Mutations in a minibinder designed against 8-oxo-dGTP diphosphatase

The target is 8-oxo-dGTP diphosphatase from a Gemmatimonadota bacterium, possibly just one domain of the protein.

Target sequence: MAQVRRPTLSDADGARRDRDRGRHGHRPHLSTVDEHATVPVVASVVRRGDRYLLGRRPAAKRHGGLWEFPGGKVLEGESRLEAARRELAEELDLAVVSLGDLLLSVHDEGSPFVIEFFETVAEGTPVAREHTDLGWFGFPELRSLALAPADARFVAHLARGNP

Starting binder sequence: MASFEEKKKVLKEMYEILKKKGEEHPEEVSEEFLNEFSGQMSLLEEGILTEPNADFYLKRPLESEHSDLFSEEQKEIVKQ

Backbone model:
Amino acid sequence: MAQVRRPTLSDADGARRDRDRGRHGHRPHLSTVDEHATVPVVASVVRRGDRYLLGRRPAAKRHGGLWEFPGGKVLEGESRLEAARRELAEELDLAVVSLGDLLLSVHDEGSPFVIEFFETVAEGTPVAREHTDLGWFGFPELRSLALAPADARFVAHLARGNP
Amino acid sequence: MASFEEKKKVLKEMYEILKKKGEEHPEEVSEEFLNEFSGQMSLLEEGILTEPNADFYLKRPLESEHSDLFSEEQKEIVKQ
């Protein structure tokens, strides 16, 4: 069940940093403490016609109360497609059919998160299971929303004439 | 009603106050809260910040435990 799909030569082994042999809390796999360690987050750009699906983040979360393209953290051993499928099914009751192009990658400043915006084909009628609100917005409406920082950058990217 | 330029100026002022407070008293201003603002400052510096985002971030410190760091003039920018 737990499959490790990232065996590559990338800097995945940060064990060198932690030499605590007698403490249980400092395991050799704490790569997230590296200054360059990042956590990928899939943001699914779901379109139907000329409208985009966004959700409003719960108040208690990072960037709470702001609008976002739905998604979530890519778990260790998980592909971007697997992450999008899991997150959209859990959050919205949507079935991801496919992940298209990576449209933009944005570092969320002050965090380890890199937000990867992917074209996403998803089927079903979205249900707000975790978001406080959902909406289908045309491009002019997107510019009137208070967006999470990475999502604001993505919308600005769209506005530069890349429709 | 404040102009978008005035909103941007006050937002910068609020950020500097929060940043300075966090540097002097880290236990009083969380890094998570400050980092949310730093993302908005980057948007501002690049000319990407929108007025809805500015409005949101002008209200957020005033609706938080940090509201007493700001002057009545700064609070006035956020009209209902």

All structures and binding effects described here are predicted by computation, and none has been measured.

The first step makes the mutation S42N in the binder's second helix, and predicted binding is unchanged. The serine only grazes target residues E109 and R153, whereas the longer asparagine forms a hydrogen bond to E109. A bond between exposed polar groups may do little more than replace bonds to water, which could explain the lack of gain. The starting design remains the parent sequence, the best so far and the basis for the next mutation.

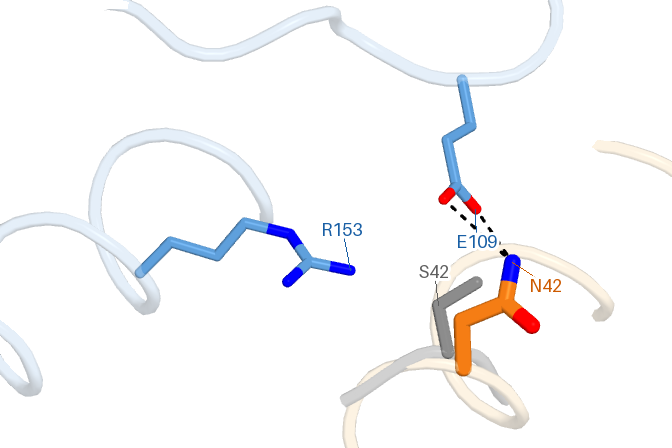
S42N beside target E109 and R153, with the old side chain in gray, the new one in orange and target residues in blue. Here and below, any dashes link polar atoms that lie close in one sampled model; the discussion ignores those that don't recur across predictions.

E36F, in the same helix, is expected neither to help nor to hurt. Both the glutamate and the phenylalanine rest against H63 in a target loop. A histidine ring can accommodate either a side-chain stem or another ring, and the exchange brings no new partner. The mutation is not kept.

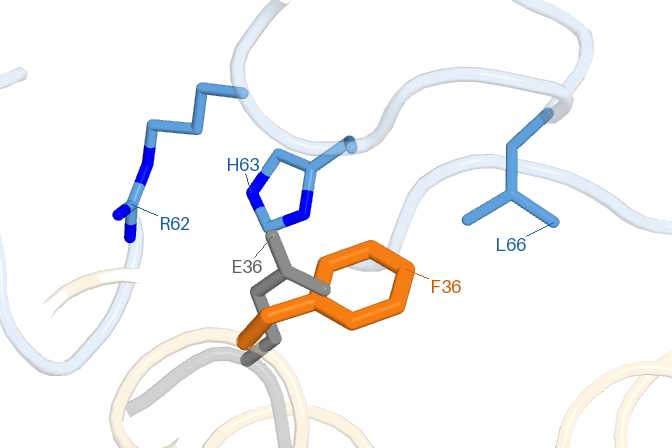
E36F with target R62, H63 and L66.

G39E, a turn further along the helix, is predicted to improve binding. Glycine, which has no side chain, makes only marginal contact with target E109. Glutamate reaches across to form a hydrogen bond with target H63 and pack against P149, although it also comes near the like charge of D108. The binder shifts, so that its P52 gains contact with target L145, while its L43 and I48 lose their packing on target R153 and A156, respectively. The new side-chain contacts apparently outweigh these costs, and glutamate also suits a helix better than glycine does. G39E enters the parent sequence.

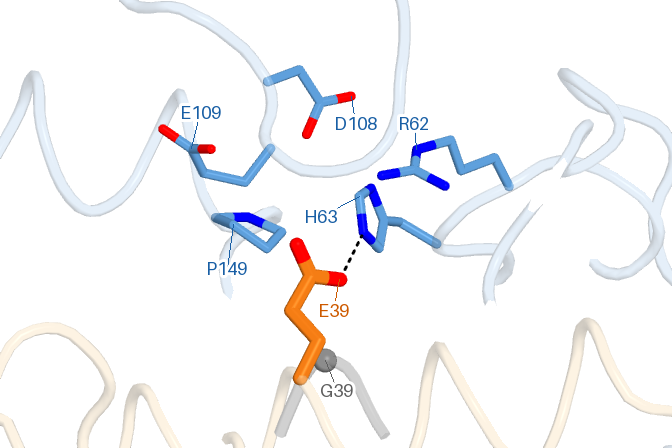
G39E with target R62, H63, D108, E109 and P149, with the old binder laid onto the new pose.

The next step, N53F in the binder's third helix, is predicted to impair binding severely. In the parent sequence, the asparagine lies against target A146 and forms a hydrogen bond to the backbone of L147. The variant cannot be placed reliably on the target, so its contacts are unknown. A phenylalanine side chain cannot make that hydrogen bond and is probably too bulky for a site so close to the target's main chain. N53 stays.

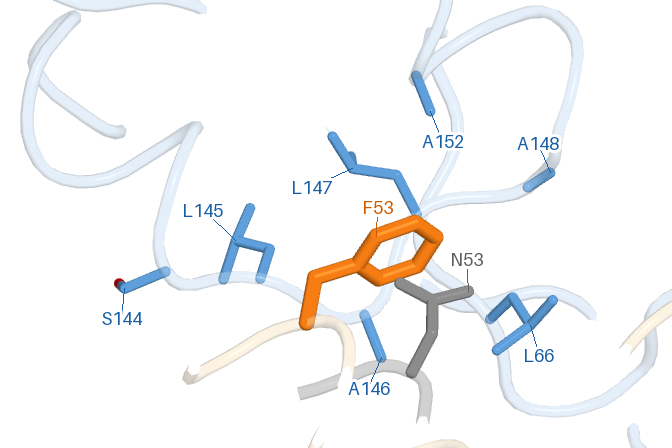
N53F with target L66, S144 to A148 and A152, with the variant laid onto the earlier design's pose.

With N35E, in the second helix, predicted binding is improved. The asparagine touches target G110 in the starting design but has no consistent partner in the current parent sequence. Glutamate forms a salt bridge with target R62, and as the binder resettles, its E39 pairs with that arginine too. Binder L43 moves from target P149 to R153, I48 loses contact with R153, and F56 gains packing on target A146. Positions 35 and 39 lie one helical turn apart, so both carboxylates can face the same positive group, a plausible source of the gain. N35E is carried forward.

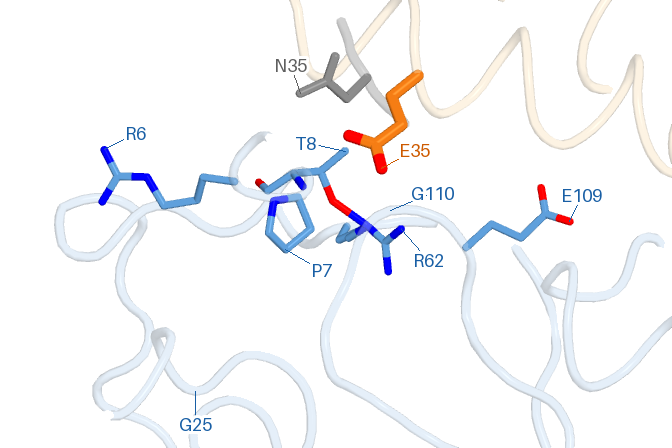
N35E with nearby target residues, including R62, E109 and G110.

V78A, in the binder's fourth helix, leaves predicted binding unchanged. Neither side chain makes lasting contact with the target. Elsewhere, binder L43 and I48 rearrange along the target helix that holds P149, A152 and R153, binder F56 loses its packing on A146, and a hydrogen bond from binder R60 to the backbone of target G64 disappears. These contacts seem able to vary with little net effect. The parent sequence keeps its valine.

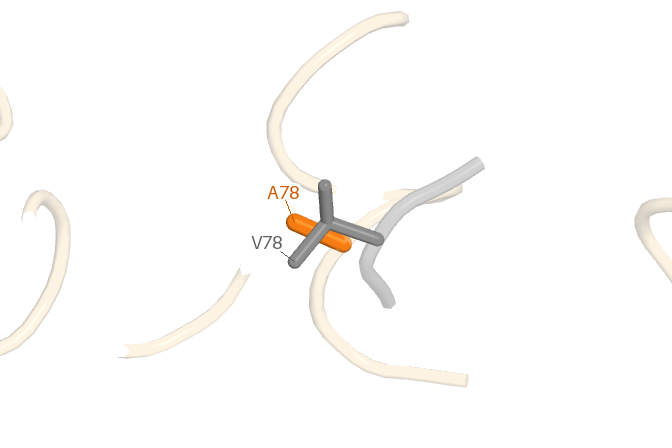
V78A, with no target residue close enough to be drawn.

E35I is expected to hurt binding. Isoleucine cannot form the salt bridge with target R62 and finds no steady contact in its place. Binder N53 also loses its hold on target A146 and L147, and P52 leaves L145, losses that extra packing by binder L43 and I48 evidently does not repay. Since both asparagine and isoleucine fare worse than glutamate, position 35 appears to favor a negative charge within reach of the arginine. E35 is retained.

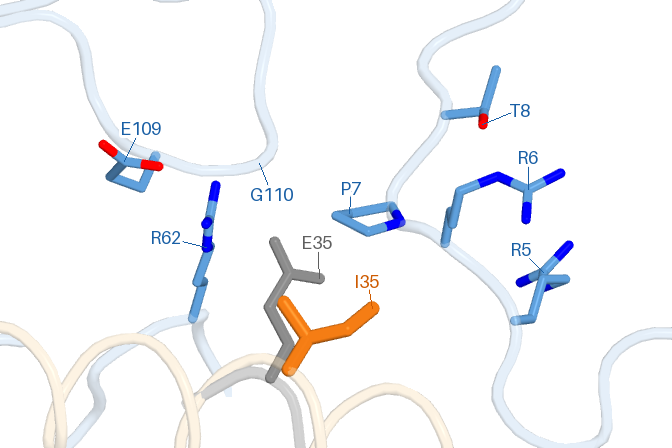
E35I with nearby target residues, including R62, E109 and G110.

After S30D, in the loop before the binder's second helix, predicted binding is about the same. Neither serine nor aspartate engages the target, so the added charge has no partner there. The hydrogen bond from binder R60 to target G64 is again lost without evident cost. The parent sequence stays as it is.

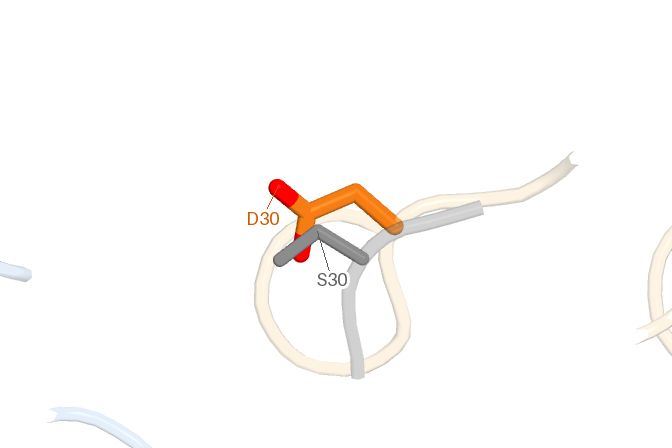
S30D, with no target residue close enough to be drawn.

P61A, in the third helix, is predicted to have no appreciable effect on binding. Alanine generally fits a helix better than proline, but neither has a stable target contact here. The pose shifts, with binder L43 trading target R153 for P149, I48 settling on A152 and R153, and R60 releasing G64. The mutation is not adopted at this step.

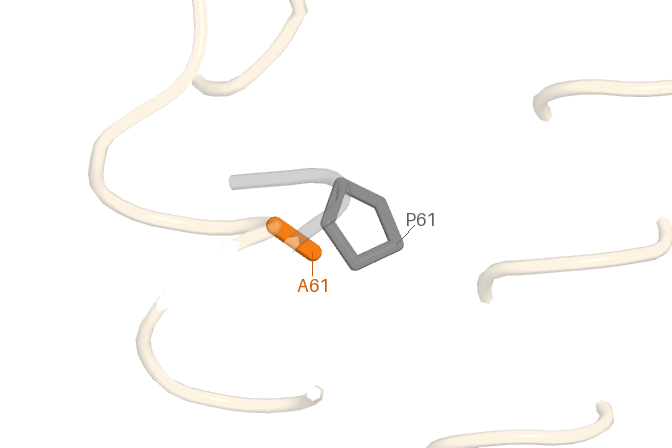
P61A, with no target residue close enough to be drawn.

The next step combines E31L, E39Q and I48K, and predicted binding is greatly reduced. No dependable pose emerges. In the parent sequence, binder E31 has no steady target contact, E39 engages target R62, H63 and P149, and the loop residue I48 brushes target A152, R153 and A156. Glutamine keeps the shape of E39 but removes the charge that pairs with R62, while lysine at 48 could bring a positive charge near R153. Either might be harmful, as might the leucine at 31, and their effects cannot be separated. None is kept.

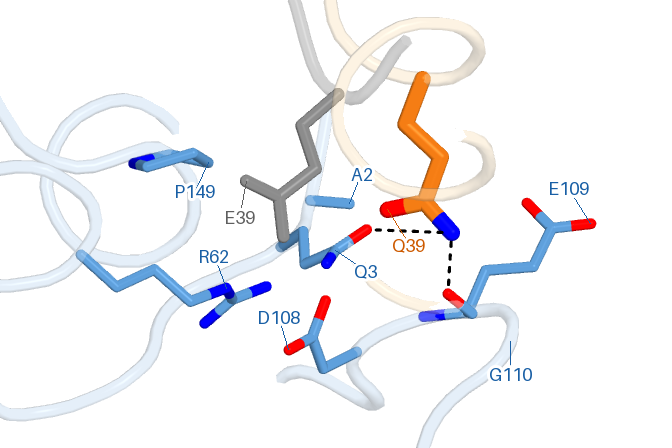
E39Q with nearby target residues, including R62, D108, E109 and P149.

Together, E32D, E39M and N53T are expected to hurt binding badly. The binder shifts, and residue 32 exchanges a faint contact with target R62 for equally faint ones with P7 and R19. Methionine at 39 lies against target D108, E109 and P149 but makes neither the salt bridge to R62 nor the hydrogen bond to H63. Threonine at 53 preserves the bond to the backbone of target L147 but no longer packs on A146. Both positions give up contacts, so the loss cannot be assigned to one mutation. The parent sequence is unaltered.

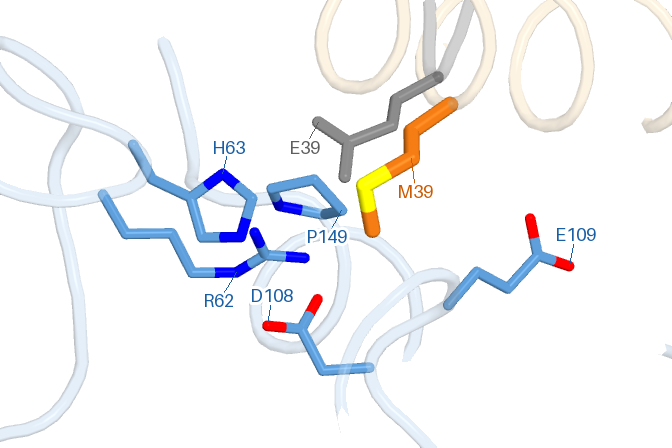
E39M with target R62, H63, D108, E109 and P149.

E39F on its own is predicted to impair binding strongly. The ring packs against target H63, E109 and P149 but cannot reproduce the glutamate's polar bonds to R62 and H63. Binder E36 picks up a hydrogen bond to H63, which does not make up the difference. Filling this space with nonpolar bulk seems a poor substitute for pairing with its polar groups, and the mutation is dropped.

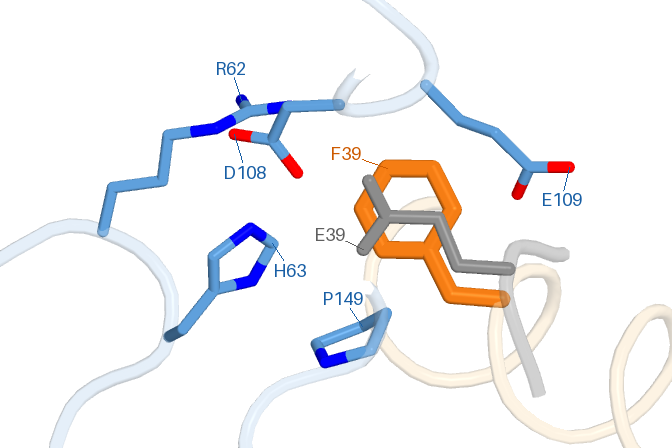
E39F with target R62, H63, D108, E109 and P149.

Predicted binding is reduced by E36Q. Glutamine packs on target H63 just as glutamate does, and the differences lie elsewhere. Binder N53 loses its contacts with target A146 and L147, and P52 with L145, while binder L43 and I48 gain packing. The same pattern accompanies E35I, but the local contacts do not explain it here. Loss of charge alone is an unconvincing cause, because neutral phenylalanine is tolerated at this position in the starting design. E36 stays.

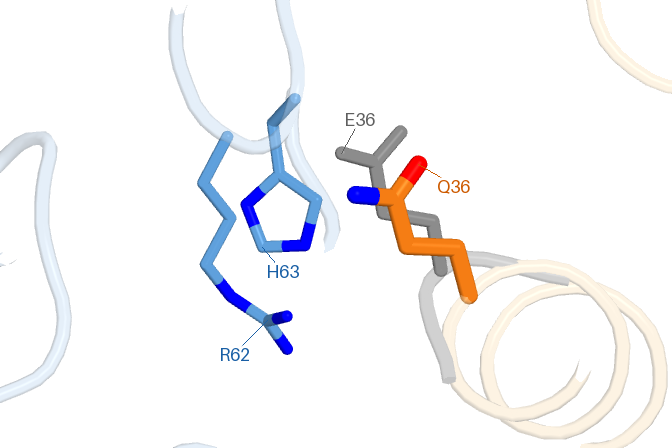
E36Q with target R62 and H63.

The step to E39S sharply reduces predicted binding. Serine only skims target E109 and P149, and the bonds to R62 and H63 are gone, while binder I48 gains packing on target R153. Like phenylalanine, serine removes the like charge next to target D108, yet both fare far worse than glutamate. The position appears to need reach and a group able to pair with R62 and H63, even at the price of some repulsion. E39 remains.

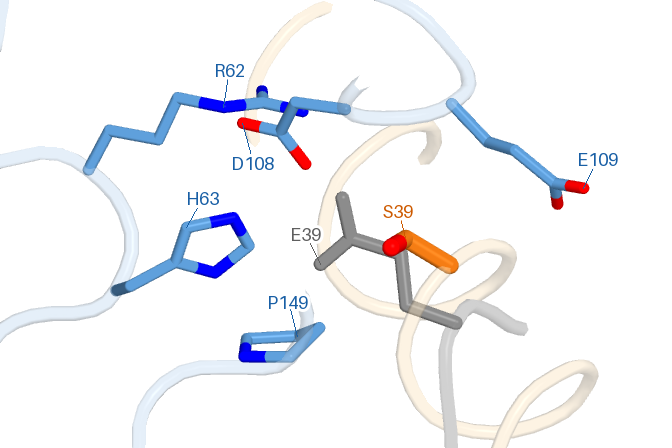
E39S with target R62, H63, D108, E109 and P149.

S30D, L44E and P61A, introduced together, are predicted to improve binding greatly. None of these binder positions has a steady target contact before or after, so direct contacts do not account for the result. S30D and P61A are each neutral alone, which raises the possibility that L44E, in the second helix, matters most. It is not tested alone, however, and the effect may require the combination. An influence on the binder's fold or overall charge is conceivable. All three mutations join the parent sequence.

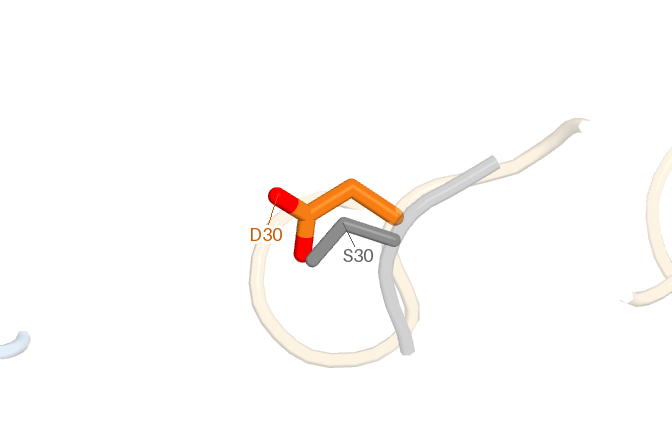
S30D, with no target residue close enough to be drawn.

With E32F, near the start of the second helix, predicted binding is unchanged. The glutamate now packs on target R62, whereas phenylalanine lies against R5 and A12 near the target's N terminus. One peripheral contact seems to replace another of similar worth, and the mutation is not kept.

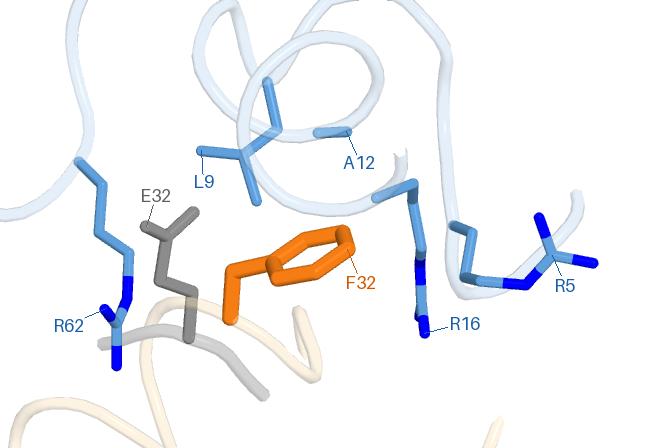
E32F with target R5, L9, A12, R16 and R62.

Q40H, also in the second helix, is expected to hurt binding. Glutamine makes only light contact with target P149, and histidine packs against it. Binder L43 also gains contact with P149 and S42 forms a hydrogen bond to target R153, but binder E32 loses its packing on R62 and P52 on L145. The rigid ring may disturb how the binder sits, though the contacts give no clear cause. Q40 is retained.

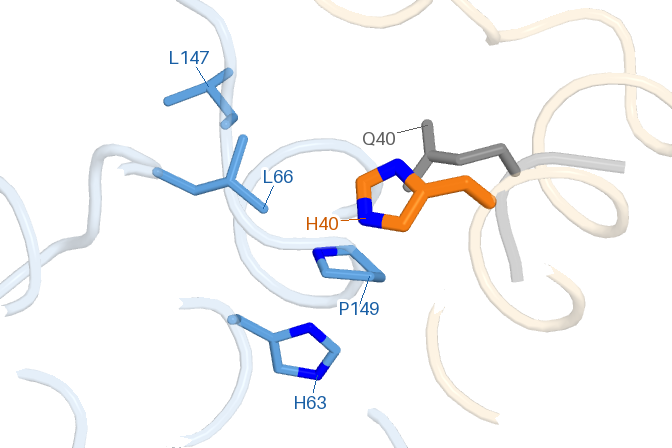
Q40H with target H63, L66, L147 and P149.

The best design overall carries S30D, N35E, G39E, L44E and P61A. Its interface is modelled with confidence, and its predicted binding is much better than that of the starting design.

Final binder sequence: MASFEEKKKVLKEMYEILKKKGEEHPEEVDEEFLEEFSEQMSLEEEGILTEPNADFYLKRALESEHSDLFSEEQKEIVKQ

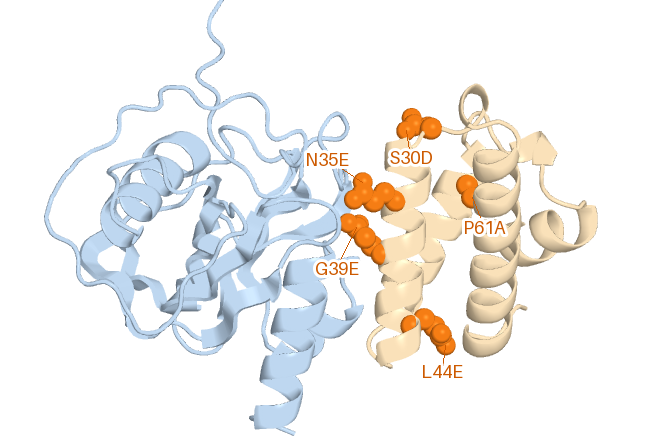
The final complex, with the target in pale blue, the binder in pale orange and the side chains that differ from the start as orange spheres.

For this target, the predictions favor a binder helix that presents acidic side chains to the R62 and H63 loop. Binder E39 has the strongest support, pairing with target R62, bonding to H63 and packing on P149, and E35 reinforces the hold on R62. A second anchor is binder N53, a compact polar residue that bonds to the backbone of target L147 and rests on A146.

The rest of the modelled interface includes positions that are not varied singly, so their preferences are less certain. Binder P52, F56 and Y57 provide nonpolar packing across target S144 to A146, G65 and L66. Binder L43 and E46 meet target R153 through packing and a salt bridge, and I48 rests on A156. Away from the contact surface, the predictions favor keeping binder D30, E44 and A61 as a set.

The predictions disfavor small or aromatic replacements for binder E39, isoleucine at 35, a bulky ring at 53, glutamine at 36 and histidine at 40. Phenylalanine at 32 or 36 and an asparagine hydrogen bond from 42 are tolerated but bring no predicted gain.